A threonine in a loop of ribosomal silencing factor RsfS, from an unclassified Elusimicrobiota bacterium, lies where the heavy and light chains of a designed antibody Fv meet the target. All structures and binding outcomes described here are predicted by computation, and none has been measured.

Target sequence: MENTTKKIAPITLAKEAARLFWGKKGKKIVVLNVHKLTTIADYIVIGTVESSVQMATVYDFIAAHFKQKGCFQIERQQTKVEQSPNWRIMDYGSVIVNIMTQPTREFYSLEKIWHKARKLTFR

Starting Fv: VH: QVQLVQSGAEVKKPGASVKVSCKASGYDFTDDFIHWVRQAPGQRPEWMGWISIGGIFIKYSQKFQDRVNLTRDTSASTVFMELINLRFEDTAIYYCIRDGLYLPWGQGTLVTVSS VL: EIVLTQSPLSLPVTLGQPASISCRSSQDLSDKSYRDRFNWFQQRPGQSPRRLIYKASDRDSGVPDRFSGSGSGTDFTLRISRVEAEDIGVYYCMQPLNGSFTFGQGTRLEIK

The two are predicted to dock like this:
């Protein structure tokens, strides 16, 4: 059967990404419902890594998981600071995953931008 | 309420660049995202990109990514759109729009590219 | 990538008569996260676009009640119950998706 690629509901994608992040020992993982605050996405996932090796591990693990489910990142253009070695973004359209080192997370105060967002449980 | 005030009209020659400003006022906007769209005569509006005023998030449309540069002055609550290597087809009204539920538009900036 | 297709592209109408403008989406917008962001804009001659309808059906502040929006899924409609001279202009549907904005082609409302 040729299937259309199965669509994962945005909330499910966000929570699964958070669980995978947690499974690779990510710290301070949050899932934010931003649907009423911005047109940029419906959910923002933020988590902290402690090394470039852990960053690559988290990134590859999440990407491989969703690839097996037919979910692929959309091409993201020219997000210069977000492409630094201390911050990687996975843009699944309605869900954006932020993988950050702790100093970078504190410096940019990403949580302040969405402090009004409802946090979701993912475990 | 939120007001978006843009810089004045510009006349440019092909090959030049233009930088349009958009100042947000009303109350604290450090967490705001600003979109840029343009509308050529007789055409639908066309999205160019967005930038956050208080953050560092930037996204460009694929069409414009090689010629547009979005920047900000956070202390002045102002964002800038620079378009380089202007062509006659870049003649349009350029608008900034605050992201969110309400999507208020700036008043528009006419950029005319003429020899 | 989402495409919005409006019809008609030109709509001549007699003052005081109703008008109806359709917008069809290439993508199903039934999910609340998409429908909550569906908009209609009015652009009067020489002016910037003004939002009329948000959330597919909610009138923006200061919009006369003769304007109404309806629809879900792939089909959305803007209605004007009684057209007035000030309603002349171009009407656009618009859907944000993943931070970018997609506009319909526009419908030019003209007085016969």
């Amino acid at each position: 059967m040729e299937n259309t690629t199965k669509k994962i509901a945005p909330i499910t994608l966000a929570k699964e990404a958070a669980r995978l992040f947690w499974g690779k020992k990510g710290k301070k993982i949050v899932v934010l419902n931003v649907h009423k605050l911005t047109t940029i996405a419906d959910y923002i996932v933020i988590g902290t890594v402690e090394s470039s090796v852990q960053m690559a591990t988290v990134y590859d693990f999440i990407a491989a998981h969703f690839k097996q489910k037919g979910c692929f990142q959309i091409e993201r253009q020219q997000t210069k600071v977000e492409q630094s070695p201390n911050w990687r973004i996975m843009d699944y359209g309605s869900v954006i995953v932020n993988i950050m080192t702790q100093p970078t997370r504190e410096f940019y105060s990403l949580e302040k931008i969405w402090h009004k967002a409802r946090k979701l449980t993912f475990r | 309420q939120v007001q978006l005030v843009q810089s004045g009209a510009e006349v440019k020659k092909p090959g030049a660049s233009v930088k349009v400003s958009c100042k947000a006022s009303g109350y604290d906007f450090t967490d705001d995202f600003i979109h840029w769209v343009r509308q050529a005569p007789g055409q639908r509006p066309e999205w160019m990109g967005w930038i956050s005023i208080g953050g560092i998030f930037i996204k460009y449309s694929q069409k414009f990514q090689d010629r547009v540069n979005l920047t900000r002055d956070t202390s002045a609550s102002t964002v800038f759109m620079e378009l380089i290597n202007l062509r006659f087809e870049d003649t349009a009204i350029y608008y900034c729009i605050r992201d969110g539920l309400y999507l208020p538009w700036g008043q528009g900036t006419l950029v005319t590219v003429s020899s | 990538e989402i495409v919005l297709t409006q019809s008609p592209l030109s709509l001549p109408v007699t003052l005081g008569q109703p008008a109806s403008i359709s917008c069809r989406s290439s993508q199903d917008l039934s999910d609340k996260s998409y429908r909550d962001r569906f908009n209609w804009f009015q652009q009067r001659p020489g002016q910037s676009p003004r939002r009329l309808i948000y959330k597919a059906s909610d009138r923006d502040s200061g919009v006369p009640d003769r304007f109404s929006g309806s629809g879900s899924g792939t089909d959305f409609t803007l209605r004007i119950s009684r057209v007035e001279a000030e309603d002349i202009g171009v009407y656009y549907c618009m859907q944000p998706l993943n931070g970018s904005f997609t506009f319909g082609q526009g419908t030019r409302l003209e007085i016969k």

Residues are numbered sequentially along each chain, without an antibody numbering scheme. The threonine is target Thr39, and its loop is met by CDR-H3, CDR-L1 and CDR-L3. Alongside, CDR-H1 and CDR-H2 cover a largely hydrophobic target surface that includes Ile40, Trp87, Tyr108, Ile113 and Trp114. Each variant is made from the current lead, initially the starting Fv, and compared with it.

With heavy D31E, I56V and D99Y, the binder is predicted to hold the target far less firmly. In the current lead, heavy Asp31 rests on target Ile113, heavy Ile56 on target Val81, Trp87 and Tyr108, and heavy Asp99 in CDR-H3 hydrogen-bonds to target Thr38 and Thr39. A bulky tyrosine probably cannot reproduce those bonds, but the variant has no reliable pose in which to check this.

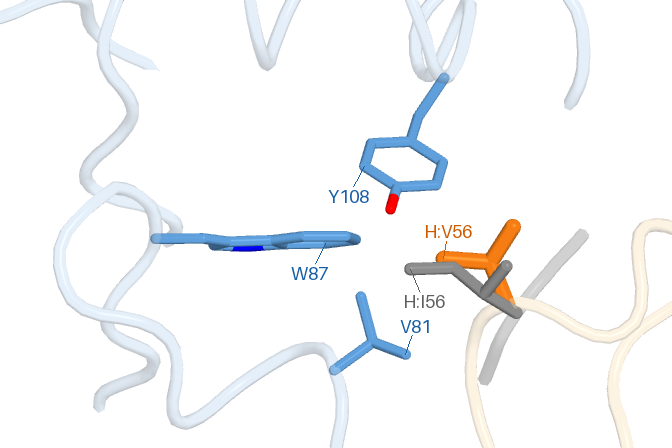
Heavy I56V overlaid on the earlier pose, with the old side chain gray, the new one orange and target Val81, Trp87 and Tyr108 blue. Throughout, dashed lines are the polar contacts of just the one model drawn; the text goes by what most predictions agree on, which may be fewer bonds.

Bearing heavy F33H with light R37Q and G99L, the binder is expected to bind much less strongly. Heavy Phe33 ordinarily lies against target Ile40 and Trp114, and light Gly99 shares a backbone hydrogen bond with target Thr39. Light Arg37 bonds to the backbone of target His35, Thr38 and Ala41 and pairs with target Asp42. The variant cannot be placed with confidence, and a smaller ring, a lost charge and added bulk could each contribute.

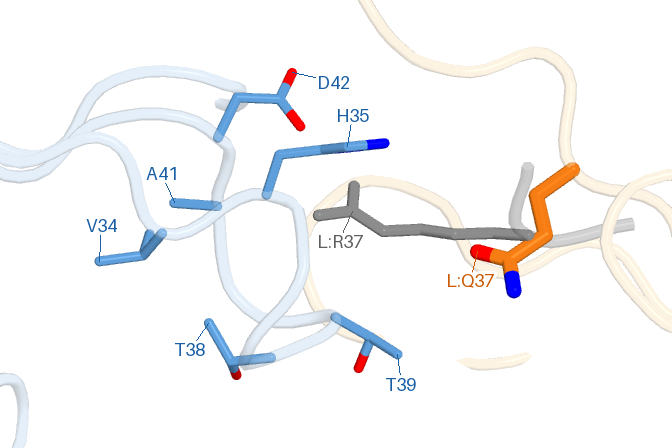
Light R37Q overlaid on the earlier pose, near target His35, Thr38, Thr39, Ala41 and Asp42.

With light R37F in place, predicted binding is weaker than for the current lead. The new ring in CDR-L1 lies against target Thr38 and Thr39 but offers neither the hydrogen bonds nor the salt bridge of arginine. Light Asp36 also loses its hold on target His35. New contacts, from heavy His35 to target Thr39 and light Ser33 to target His35, apparently fail to compensate.

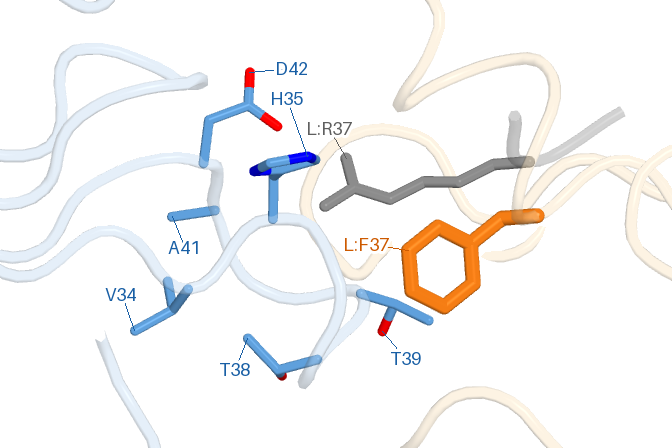
Light R37F beside target His35, Thr38, Thr39, Ala41 and Asp42.

With heavy H35R and I56G plus light P96K, the modelled binder holds the target much less firmly. Heavy His35 originally grazes target Thr39 and Ile40, while light Pro96 sits against that same threonine. Long cationic side chains may crowd this spot, and glycine gives up the hydrophobic packing of heavy Ile56. No dependable pose emerges to distinguish these effects.

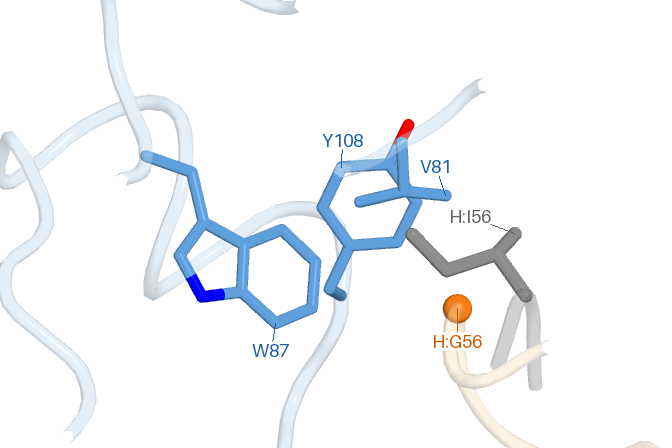
Heavy I56G with target Val81, Trp87 and Tyr108.

Bearing heavy F57Y and D99G with light G99L, the binder is predicted to bind far less strongly, and its placement is uncertain. The edits add a hydroxyl to heavy Phe57, which leans on target Trp87, remove the carboxylate that bonds to target Thr38 and Thr39, and put a side chain where the light backbone meets target Thr39. Disruption around the threonines is a plausible cause.

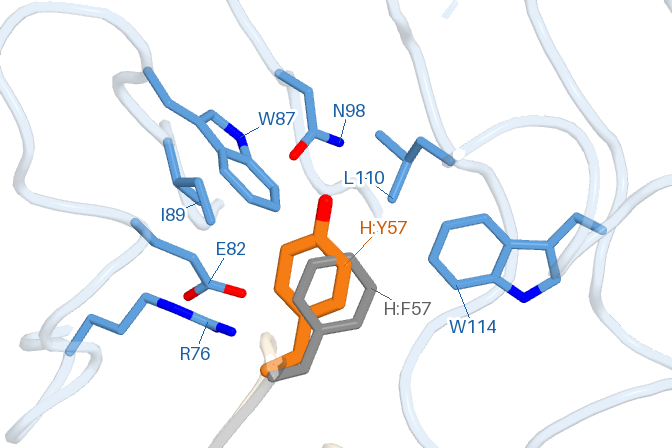
Heavy F57Y overlaid on the earlier pose, among target residues including Trp87, Ile89, Leu110 and Trp114.

With light F101D in place, computed binding is weaker than for the current lead. Light Phe101 in CDR-L3 only brushes target Thr39, yet with aspartate, which makes no lasting target contact, the pose shifts and light Arg37 gains packing against target His35. The ring may therefore matter mainly as support for the binding site.

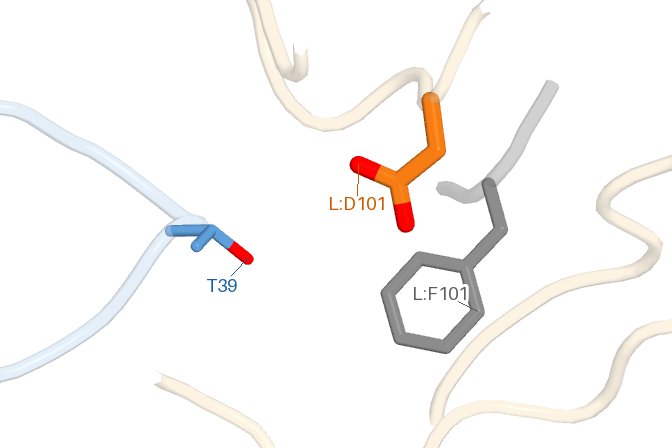
Light F101D near target Thr39.

With light S33E, the binder is predicted to hold the target about as firmly. The CDR-L1 serine skims target His35 and Asp42, whereas glutamate lies against the latter. Any benefit from closer packing may be offset by bringing like charges together, and the edit is not kept.

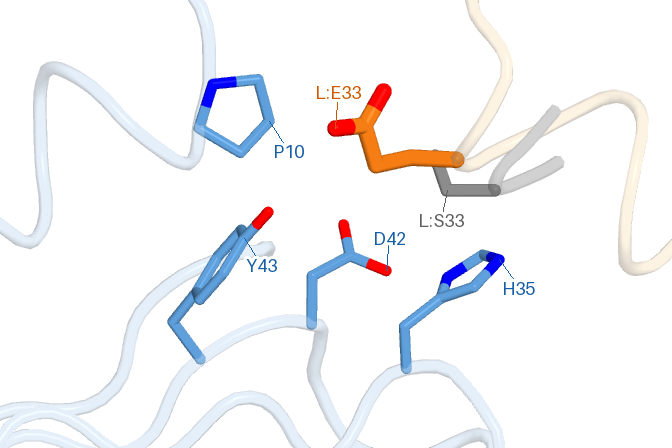
Light S33E with target Pro10, His35, Asp42 and Tyr43.

Bearing heavy I56V alone, the binder binds with essentially unchanged predicted strength. Valine, one carbon smaller, still reaches target Val81, Trp87 and Tyr108 from CDR-H2. This suggests that the first variant suffers mainly from heavy D31E, D99Y or both. The current lead keeps isoleucine.

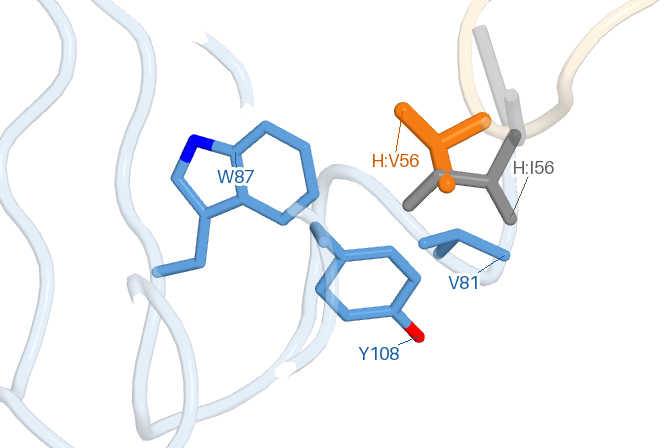
Heavy I56V against target Val81, Trp87 and Tyr108.

With light G99T in place, binding is expected to be far weaker than for the current lead. Glycine brings the CDR-L3 backbone close enough to bond with that of target Thr39, and the threonine variant finds no convincing pose. A side chain probably obstructs this approach or distorts the loop, which could also explain both variants carrying light G99L.

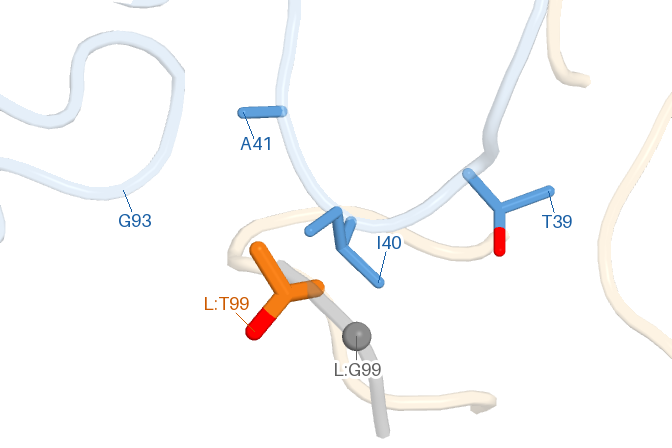
Light G99T beside target Thr39, Ile40, Ala41 and Gly93.

With heavy I56Y plus light D36K and P96L, the binder is computed to hold the target far less firmly. Tyrosine enlarges the residue facing target Val81, Trp87 and Tyr108, lysine replaces an aspartate hydrogen-bonded to target His35, and leucine adds bulk beside target Thr39. Crowding or the charge reversal may be responsible, but there is no trustworthy pose to consult.

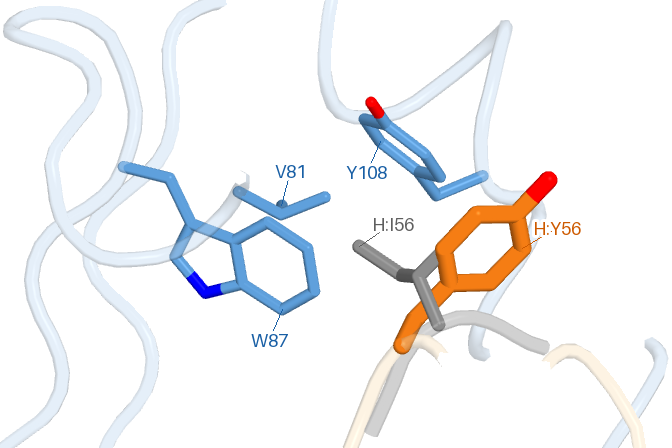
Heavy I56Y with target Val81, Trp87 and Tyr108.

Bearing light P96G, the binder is predicted to bind with much the same strength. Most of the proline's packing against target Thr39 disappears, while heavy His35 gains a hydrogen bond to that residue, perhaps balancing the loss. Proline thus seems dispensable, although the current lead retains it.

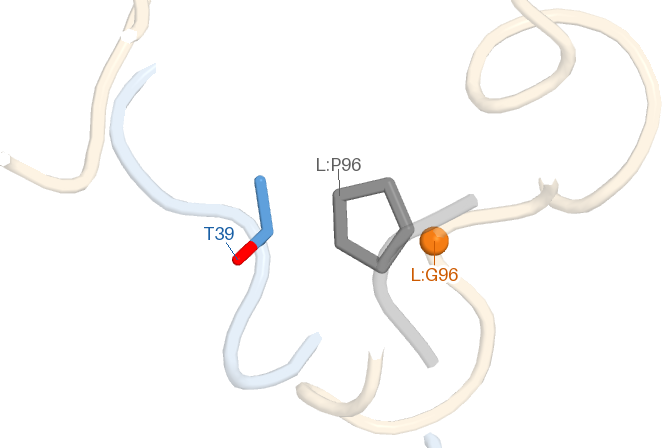
Light P96G next to target Thr39.

With heavy H35D and D99E and light S33P in place, modelled binding is much weaker than for the current lead. Glutamate lengthens the side chain bonded to target Thr38 and Thr39, aspartate adds another negative charge nearby, and proline constrains CDR-L1 near target His35 and Asp42. Any of these could upset the polar network, and the binding geometry remains unresolved.

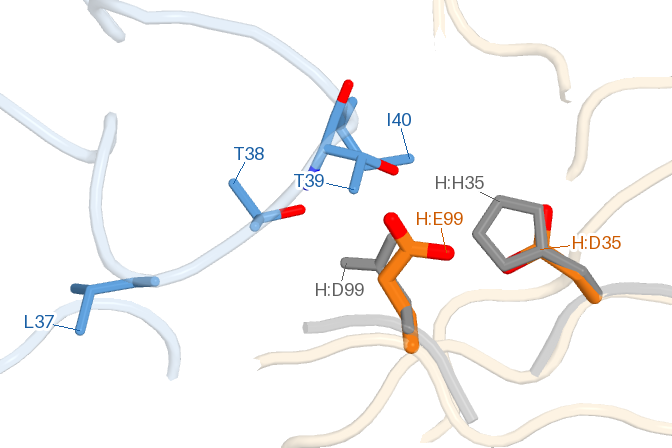
Heavy D99E and H35D overlaid on the earlier pose, with target Leu37, Thr38, Thr39 and Ile40.

With heavy S52I, G54N and I56L, the binder is predicted to hold the target more firmly. In CDR-H2, heavy Ser52 and Gly54 make no consistent target contact, whereas the new isoleucine packs against target Ile113 and the asparagine just reaches it. Heavy Leu56 keeps contact with target Tyr108 and trades packing on target Val81 and Trp87 for a backbone hydrogen bond to target Thr79. Light Arg37 also gains packing against target His35. Wider hydrophobic coverage is a reasonable explanation, though no edit is tested alone. All three pass into the current lead.

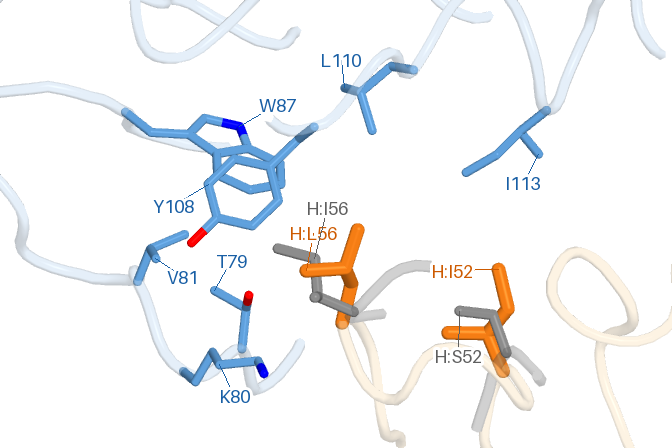
Heavy I56L and S52I among target residues including Thr79, Val81, Trp87, Tyr108 and Ile113.

Bearing light L97H, the binder is expected to bind more strongly. Neither leucine nor histidine at this CDR-L3 position steadily touches the target, so direct contacts do not explain the gain. Neighbouring light Asn98 now meets target Ile74, and the salt bridge from heavy Lys59 to target Asp91, seen in the starting Fv, returns. The effect may be an indirect adjustment of the loop. This variant becomes the current lead.

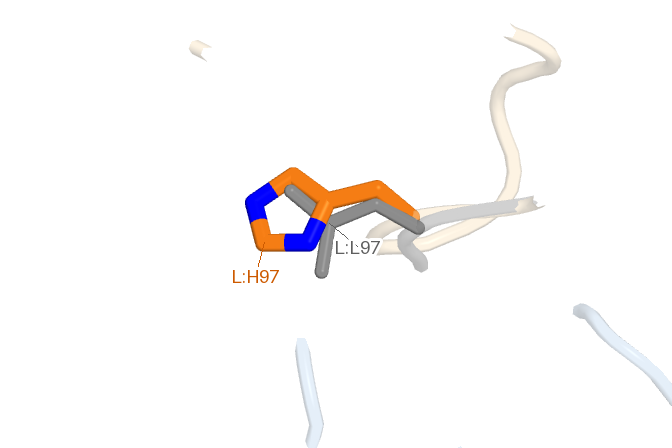
Light L97H, with no target residue near enough to be drawn.

The best design overall combines heavy S52I, G54N and I56L with light L97H. It is predicted to bind far better than the starting Fv, although its interface is modelled with only moderate confidence.

Final Fv: VH: QVQLVQSGAEVKKPGASVKVSCKASGYDFTDDFIHWVRQAPGQRPEWMGWIIINGLFIKYSQKFQDRVNLTRDTSASTVFMELINLRFEDTAIYYCIRDGLYLPWGQGTLVTVSS VL: EIVLTQSPLSLPVTLGQPASISCRSSQDLSDKSYRDRFNWFQQRPGQSPRRLIYKASDRDSGVPDRFSGSGSGTDFTLRISRVEAEDIGVYYCMQPHNGSFTFGQGTRLEIK

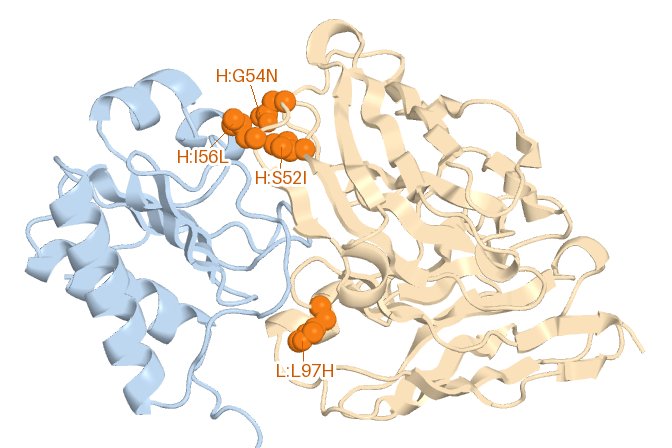
The final complex, with the target pale blue, the binder pale orange and side chains that differ from the start as orange spheres.

The predictions favor a close, polar fit around target Thr39: arginine at light 37 for the loop backbone and target Asp42, glycine at light 99 for backbone pairing, and phenylalanine at light 101, probably for support. Aspartate at heavy 99 also appears important, although it is only ever changed alongside other residues. On the adjoining surface they favor hydrophobic side chains. In the final model, heavy Phe33 and Trp50 cover target Ile40, heavy Ile52 meets target Ile113, and heavy Leu56 and Phe57 together span target Trp87, Ile89, Tyr108 and Leu110. The predicted gains come from remodelling CDR-H2 and from histidine at light 97. Edits that strip hydrogen bonds from the threonine's loop, or add bulk or new charge directly beside the threonine, accompany weaker predicted binding and are best avoided.